# Substitutions in a minibinder against a carboxymuconolactone decarboxylase family protein

The target was a carboxymuconolactone decarboxylase family protein from Kitasatospora.

Target sequence: MSTPPTAEDRLARGLAEMARITGGHTPHLDAVDGIAPDLARYAAEFAFGDIYARGGLTTPERQLITLGVLAALGDAEPQLAAHVRAAFTVGLTVEQVVEAVMHIVPFAGFPRALNAMTVVERVVAEQREQQGTAPVPPGPGGERATTGS

Starting minibinder sequence: MMTPAEREARRRRIIRRLIKVAIGPLNSEESARRRIRALEELLREAENPADRRAARAILDHLRRKLRNGPSSFA

In silico complex, binder last:
Amino acid sequence: MSTPPTAEDRLARGLAEMARITGGHTPHLDAVDGIAPDLARYAAEFAFGDIYARGGLTTPERQLITLGVLAALGDAEPQLAAHVRAAFTVGLTVEQVVEAVMHIVPFAGFPRALNAMTVVERVVAEQREQQGTAPVPPGPGGERATTGS
Amino acid sequence: MMTPAEREARRRRIIRRLIKVAIGPLNSEESARRRIRALEELLREAENPADRRAARAILDHLRRKLRNGPSSFA
């Protein structure tokens, strides 16, 4: 009989999946790591290492469910924003993210959907600024620079 | 030559360092390079294949972010 995976093996897998899915952006976990270090451990090993690693759904499909749940719960805007970014990291389009939030309306109502859509708009706007715009013709102070410098 | 207990304790310290790197600040190219250096050090020290795979996956992701330029962090 093979030895079951250790807790550390689940954690290592979870850390790899968390980095891949979130792009390394987990400020909500970092903020509390000093007083509650086990929250980051549990998020990595259980949510990402166990649940996200299950067969039956792809990672983008799981992100759509995650977006719907967080949007409907409300009062979880940092987590929702992080998972909107994660949705783009795993290949979902802005249109698909908008549709996931839209889908909650018949179940959770317009206030929850409007609040969640505001978070989506903010993250999308931030990403478009990070991707930059077409270069402006040269002039005083103009240069080809990355956005957000 | 480490005993099994010493090897396990060393592994726990490596895992805690991986967690801190994985959740730490990532708001600039500088913070990404700090994470990369920490992961490179961890890869030199880590013996467990799962830990090495986790460190490598995080490292590869950060290197892609750096190749995509500062906008990936701002």

All structures and effects described here were predicted by a model, not measured, and real binding may differ.

## The binder helices facing target E8 and A12

The starting sequence served as the template for the first design, which changed R to S at position 11 in the binder's first helix. R11 had rested against target E8. The substitution was predicted to be strongly deleterious, and the model could no longer place the binder reliably. Serine was probably too short to reach E8, and it offered no positive charge to complement the glutamate.

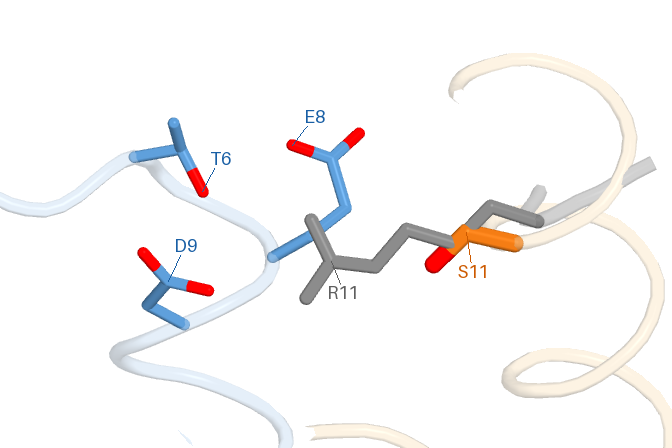
R to S at binder position 11, overlaid on the template's pose, with the old side chain in gray, the new one in orange and target T6, E8 and D9 in blue. Throughout, dashed lines are the polar contacts of just the one model drawn; the discussion ignores those that don't recur across predictions.

The next design changed A to G at position 54, in the third helix, where the alanine methyl had sat against target A12. This was predicted to strengthen binding. G54 only grazed A12, but contacts shifted elsewhere: the backbone of binder G24 gained hydrogen bonds with target T26, and binder P25 met target P27, while binder I19 and I58 lost touch with target L15 and A19, respectively. Glycine usually costs a helix some stability, but removing the methyl may have let the binder settle more comfortably on the target. This design became the template.

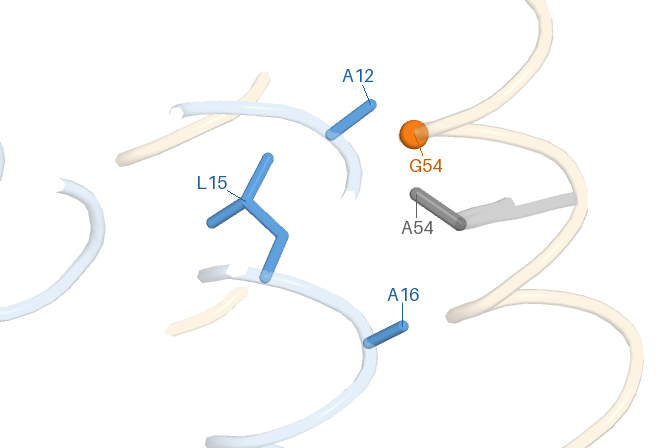
A to G at binder position 54, with target A12, L15 and A16.

On that background came R to N at position 11. Here the arginine had both touched target E8 and formed a salt bridge with it. Binding was predicted to weaken greatly, and no dependable pose emerged. Like serine, asparagine is short and uncharged, which suggested that the site needed arginine's reach, its charge or both.

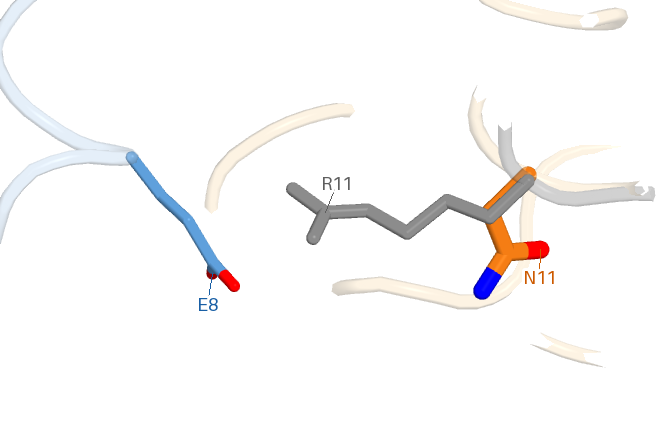
R to N at binder position 11, overlaid on the template's pose beside target E8.

## The end of the first helix and the residues beyond it

One design combined I to V at position 23, E to P at position 29 and A to Q at position 74. Binder I23, at the end of the first helix, had nestled among target L29, D30, D33 and A40. Binder E29, in the second helix, had no lasting partner, and the terminal A74 had touched target H25 and made a backbone hydrogen bond to target Q130. The combination was predicted to be highly deleterious, leaving the binder's placement uncertain. Valine may have underfilled its site, or proline may have disturbed the second helix, but the effects could not be separated.

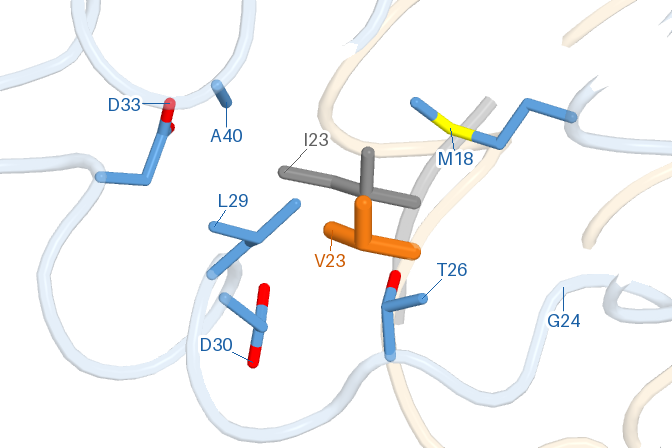
I to V at binder position 23, with target residues including L29, D30, D33 and A40.

Another design changed I to A at position 19, I to F at position 23 and A to S at position 74. Binder I19, a helical turn before I23, had lain against target L11, A40 and R41, while I23 and A74 had the partners just described. Together the substitutions were predicted to weaken binding severely, and the model found no convincing complex. A cavity left by alanine and crowding by the phenylalanine ring were both plausible causes.

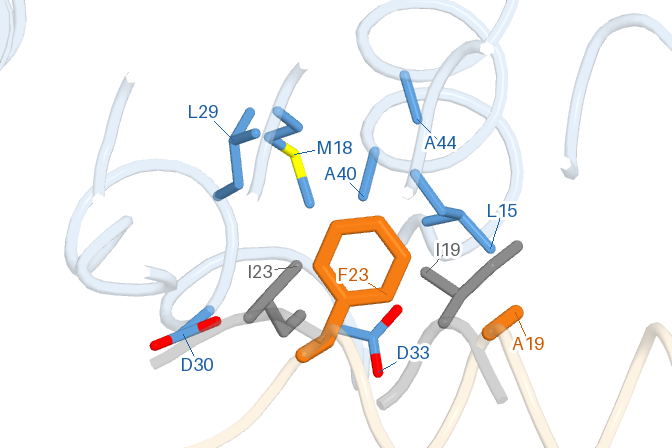
I to F at binder position 23 and I to A at position 19, with target residues including L15, L29, D33 and A40.

Next came I to K at position 23, L to N at position 26 and N to H at position 48. Besides the I23 site around target L29 and A40, this involved two binder loops. L26 had leaned on target G24 and H25, with a backbone hydrogen bond to the latter, and N48 had hydrogen-bonded to target E8. The set was predicted to be strongly deleterious, with no trustworthy binding mode. Making two hydrophobic contact residues polar likely hurt, although the change at position 48 could also have contributed.

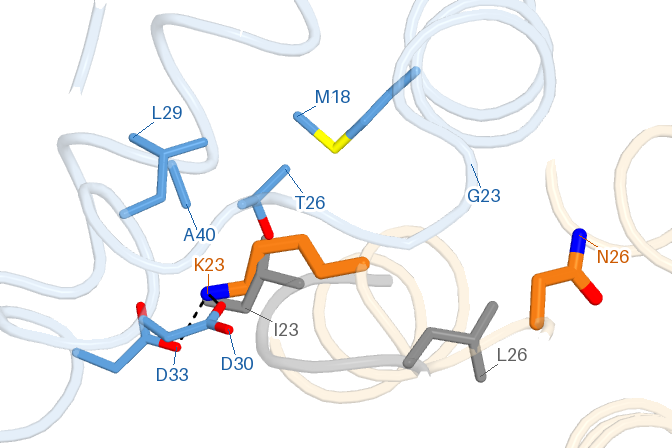
I to K at binder position 23 and L to N at position 26, with target residues including G23, T26, L29 and D33.

A single substitution followed, I to Q at position 19, replacing the side chain that had spanned target L11, A40 and R41. It was predicted to weaken binding sharply, and the binder's position became unclear. Glutamine is well tolerated in helices, so the likelier problem was its amide, which is costly to take out of water and place against leucine and alanine.

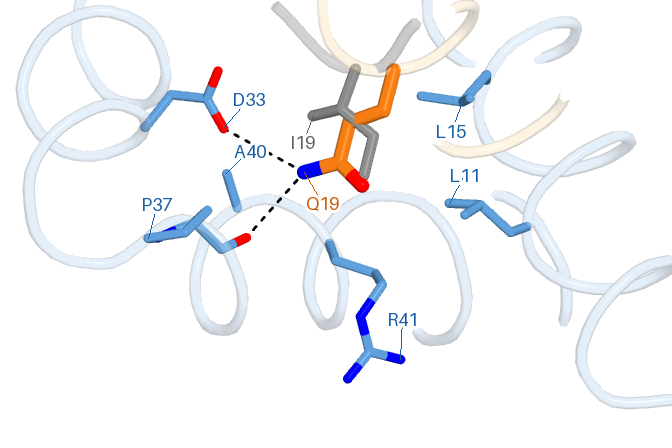
I to Q at binder position 19, with target residues including L11, L15, A40 and R41.

The following design changed L to I at position 18, L to N at position 26 and E to P at position 29. Binder L18, in the first helix, had contacted target L15, binder L26 had covered target G24 and H25, and binder E29 had made no consistent contact. The predicted effect was highly deleterious, and no reliable interface remained to inspect. Isoleucine branches closer to the backbone than leucine and may have fitted the helix less well. However, the asparagine and proline had each appeared in an earlier unfavorable combination, and none of the three could be singled out.

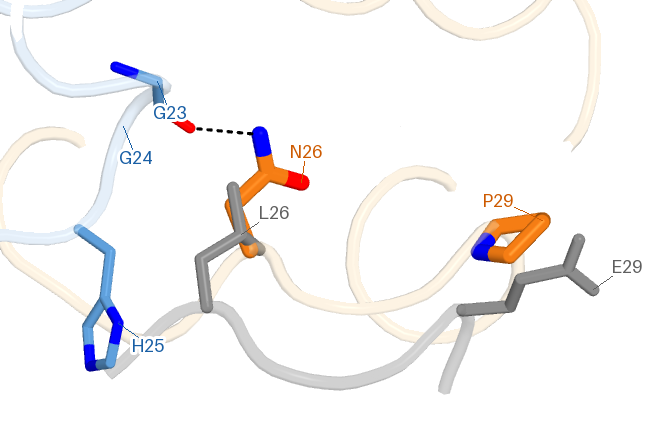
L to N at binder position 26 and E to P at position 29, with target G23, G24 and H25.

## Around the target loop from G23 to T26

In the loop after the binder's first helix, one design changed G to Y at position 24. The glycine had used its backbone to hydrogen-bond with target T26. Binding was predicted to weaken greatly, and the model did not settle on a complex. Glycine can adopt backbone angles that are unfavorable for other residues, so tyrosine may have distorted this turn or simply found no room for its ring.

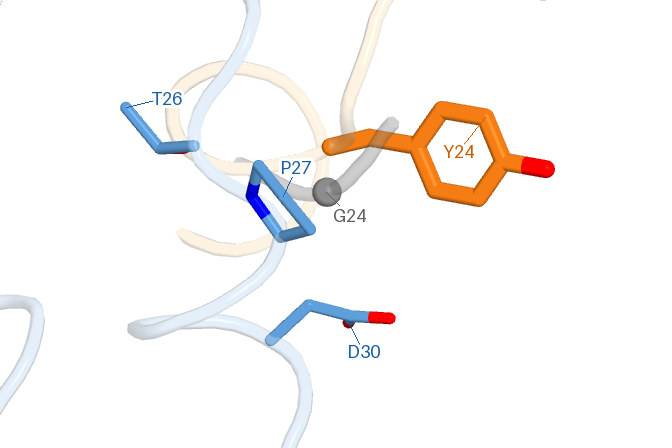
G to Y at binder position 24, overlaid on the template's pose near target T26, P27 and D30.

Another changed R to T at position 35. From the second helix, R35 had reached over to hydrogen-bond with the backbone of target G24. This was predicted to be strongly deleterious and left the docking uncertain. Threonine can also donate a hydrogen bond, but it probably could not span the distance, and it is a poorer helix former than arginine.

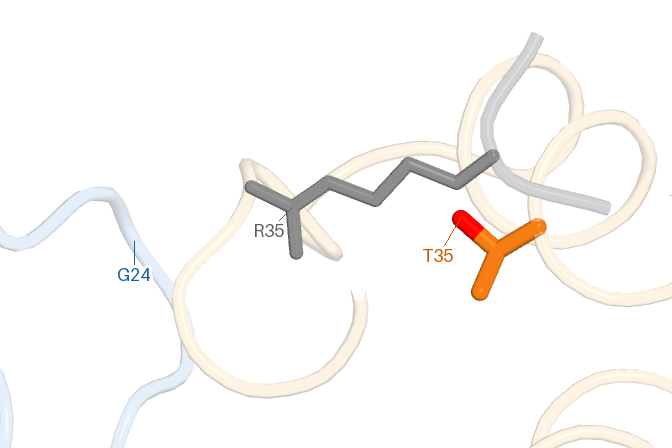
R to T at binder position 35, with target G24.

The next design combined R to Y at position 11, I to F at position 23 and L to I at position 26. Binder R11 had paired with target E8, binder I23 had filled the site around target L29 and A40, and binder L26 had met target G24 and H25. The combination was predicted to be highly deleterious, with no well-defined complex. Losing the charge at position 11 or adding bulk at position 23 may have been responsible, though the altered branching at position 26 could not be ruled out.

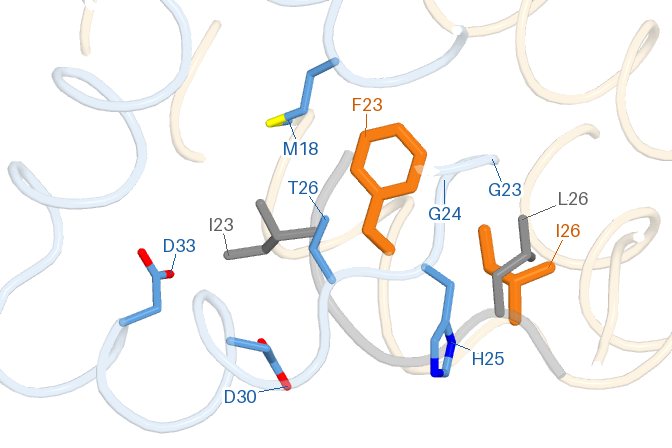
I to F at binder position 23 and L to I at position 26, overlaid on the template's pose near target residues including G24, H25, D30 and D33.

A further design joined L to R at position 26 with two substitutions in the third helix, I to V at position 58 and H to N at position 61. Binder L26 had lain along target G24 and H25, and binder I58 had touched target L15. Binder H61 had pressed against target A19 and G23 and hydrogen-bonded to their backbones. The trio was predicted to weaken binding severely, yielding no credible pose. The smaller residues at 58 and 61 may have loosened the fit, while arginine brought charge to a site that had held a hydrophobic group.

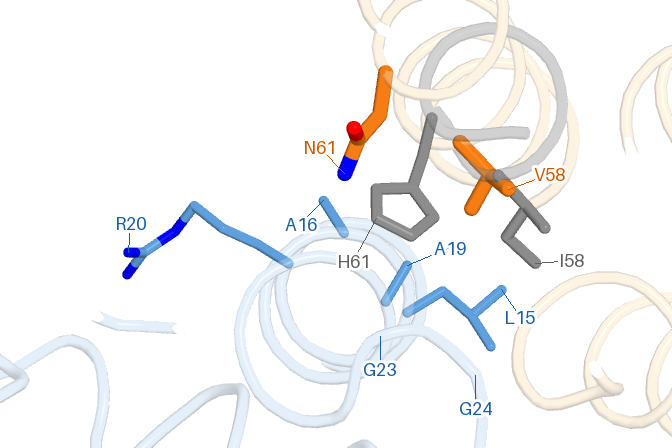
H to N at binder position 61 and I to V at position 58, with target residues including L15, A19 and G23.

## Along the binder's first and third helices

One design changed R to E at position 12, I to L at position 58 and L to A at position 62. Neither R12, in the first helix, nor L62, in the third, had kept a regular target partner, while I58 had rested on target L15. The set was predicted to be strongly beneficial. Binder E12 formed a salt bridge with target R41, and binder L58 kept the L15 contact. Binder N27 now touched target H25, and binder K65 hydrogen-bonded to the backbone of target G23, although binder G24 and P25 lost their contacts with target T26 and P27. Reversing the charge opposite R41 was an attractive explanation, but repacking of the third helix may also have helped, and no design separated the two. All three substitutions entered the template.

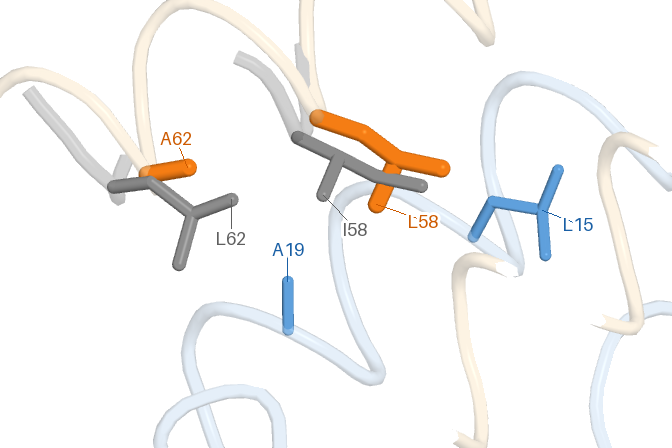
I to L at binder position 58 and L to A at position 62, with target L15 and A19.

Then came R to H at position 11, R to P at position 16 and A to K at position 50. In the first helix, R11 had formed its salt bridge with target E8, and R16 had formed one with target D38 while lying near the like-charged target R41. Binder A50, in the third helix, had also touched E8. Binding was predicted to weaken drastically, and the binder could not be placed with any certainty. Proline may have broken the helix, both salt bridges were probably lost, and lysine may have been too large for the alanine's site.

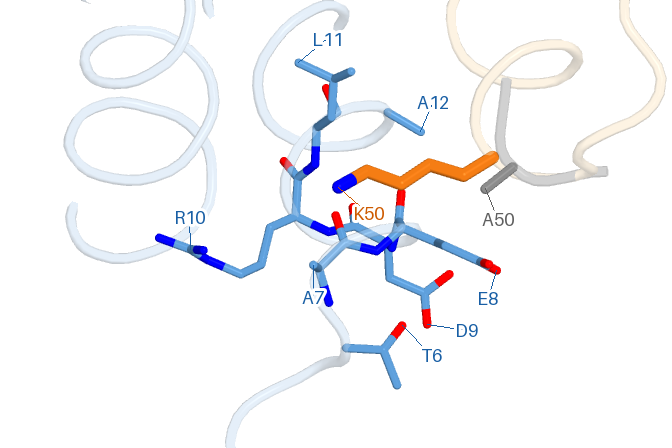
A to K at binder position 50, overlaid on the template's pose near target residues including E8, D9 and A12.

Another design made only the substitution of I to K at position 23, where isoleucine had sat among target L29, D30, D33 and A40. It was predicted to be highly deleterious, and no dependable arrangement was found. The two aspartates might have seemed natural partners for lysine, but nonpolar contact with L29 and A40 apparently mattered more.

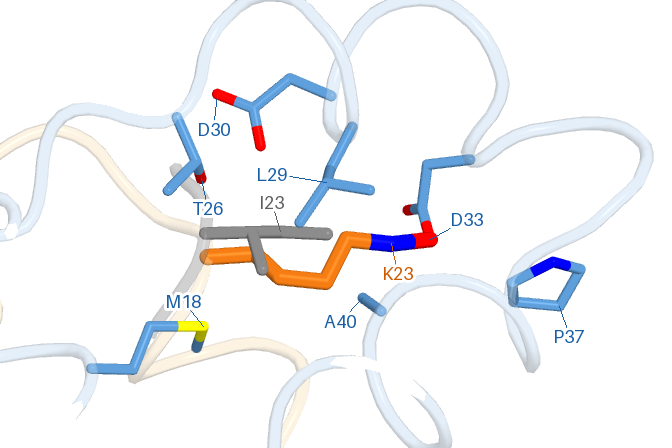
I to K at binder position 23, with target residues including L29, D30, D33 and A40.

The same isoleucine, with the same four neighbors, was next replaced by a smaller residue, I to T at position 23. This was predicted to weaken binding, though less than lysine did. T23 still touched target L29 and D30 and made a backbone hydrogen bond to target T26, but no longer reached D33 or A40. Binder I15 gained a contact with target R41, and binder I19 lost one with target L11. Threonine branches like isoleucine, but being shorter and polar, it probably filled the site only in part.

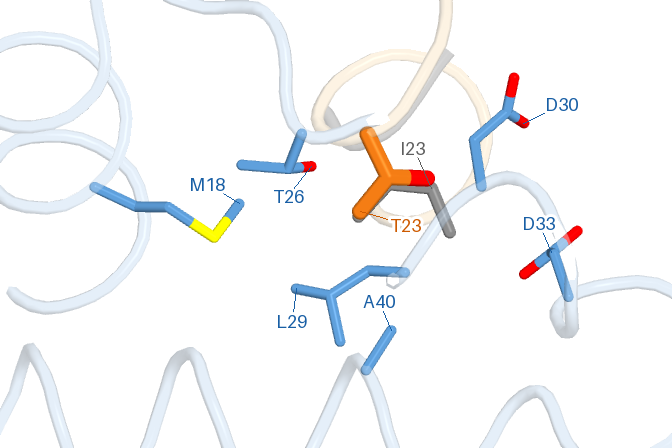
I to T at binder position 23, with target residues including T26, L29, D30, D33 and A40.

In the third helix, a design changed G to N at position 54, where glycine had only brushed target A12. The substitution was predicted to be strongly deleterious. N54 pressed against target A12 and L15 and hydrogen-bonded to the backbone of target A16. Meanwhile, binder R53 lost a salt bridge with target D9, binder L58 left target L15, and binder N27 left target H25. The larger side chain may have wedged the helices apart despite its own new contacts, in keeping with glycine's earlier advantage over alanine.

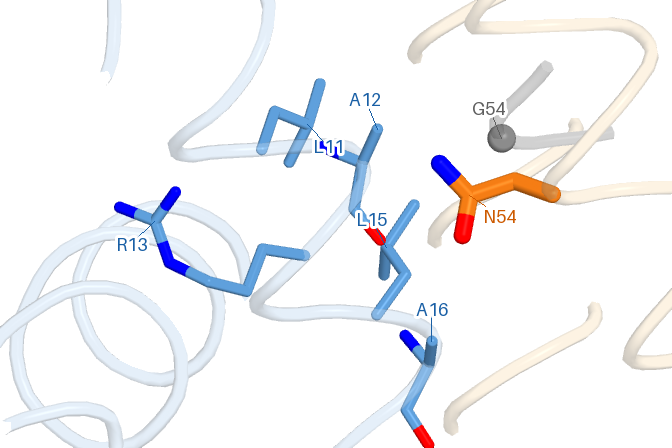
G to N at binder position 54, with target residues including A12, L15 and A16.

## The interface as a whole

The best design carried R to E at position 12, A to G at position 54, I to L at position 58 and L to A at position 62. It was predicted to bind far more strongly than the starting sequence, and its interface was modelled with confidence.

Final minibinder sequence: MMTPAEREARRERIIRRLIKVAIGPLNSEESARRRIRALEELLREAENPADRRGARALLDHARRKLRNGPSSFA

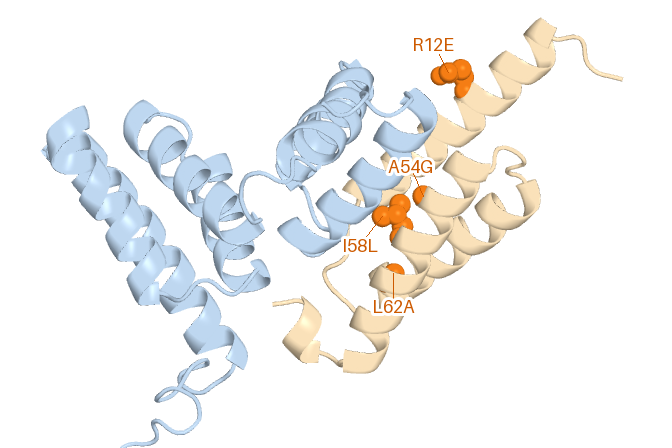
The whole final complex, with the target in pale blue, the binder in pale orange and the side chains that differ from the start as orange spheres.

In the binder's first helix, the predictions favored isoleucine at position 19, against target L11, A40 and R41, and at position 23, against target L29, D30, D33 and A40. Complementary charges accompanied these hydrophobic contacts: arginine at position 11 for target E8 and, on the evidence of combined substitutions only, glutamate at 12 for target R41 and arginine at 16 for target D38. Beside the target loop, the predictions favored glycine at binder position 24 and a long hydrogen-bond donor, arginine, at 35. The third helix fared best with glycine at position 54, opposite target A12. Binder L26, L58 and H61 also contacted the target, although none was varied alone.

The predictions disfavored short, uncharged residues at binder positions 11 and 35, polar or charged residues at 19 and 23, and added bulk at 24 and 54. Every design that put proline into a helix also fared poorly, though always alongside other substitutions.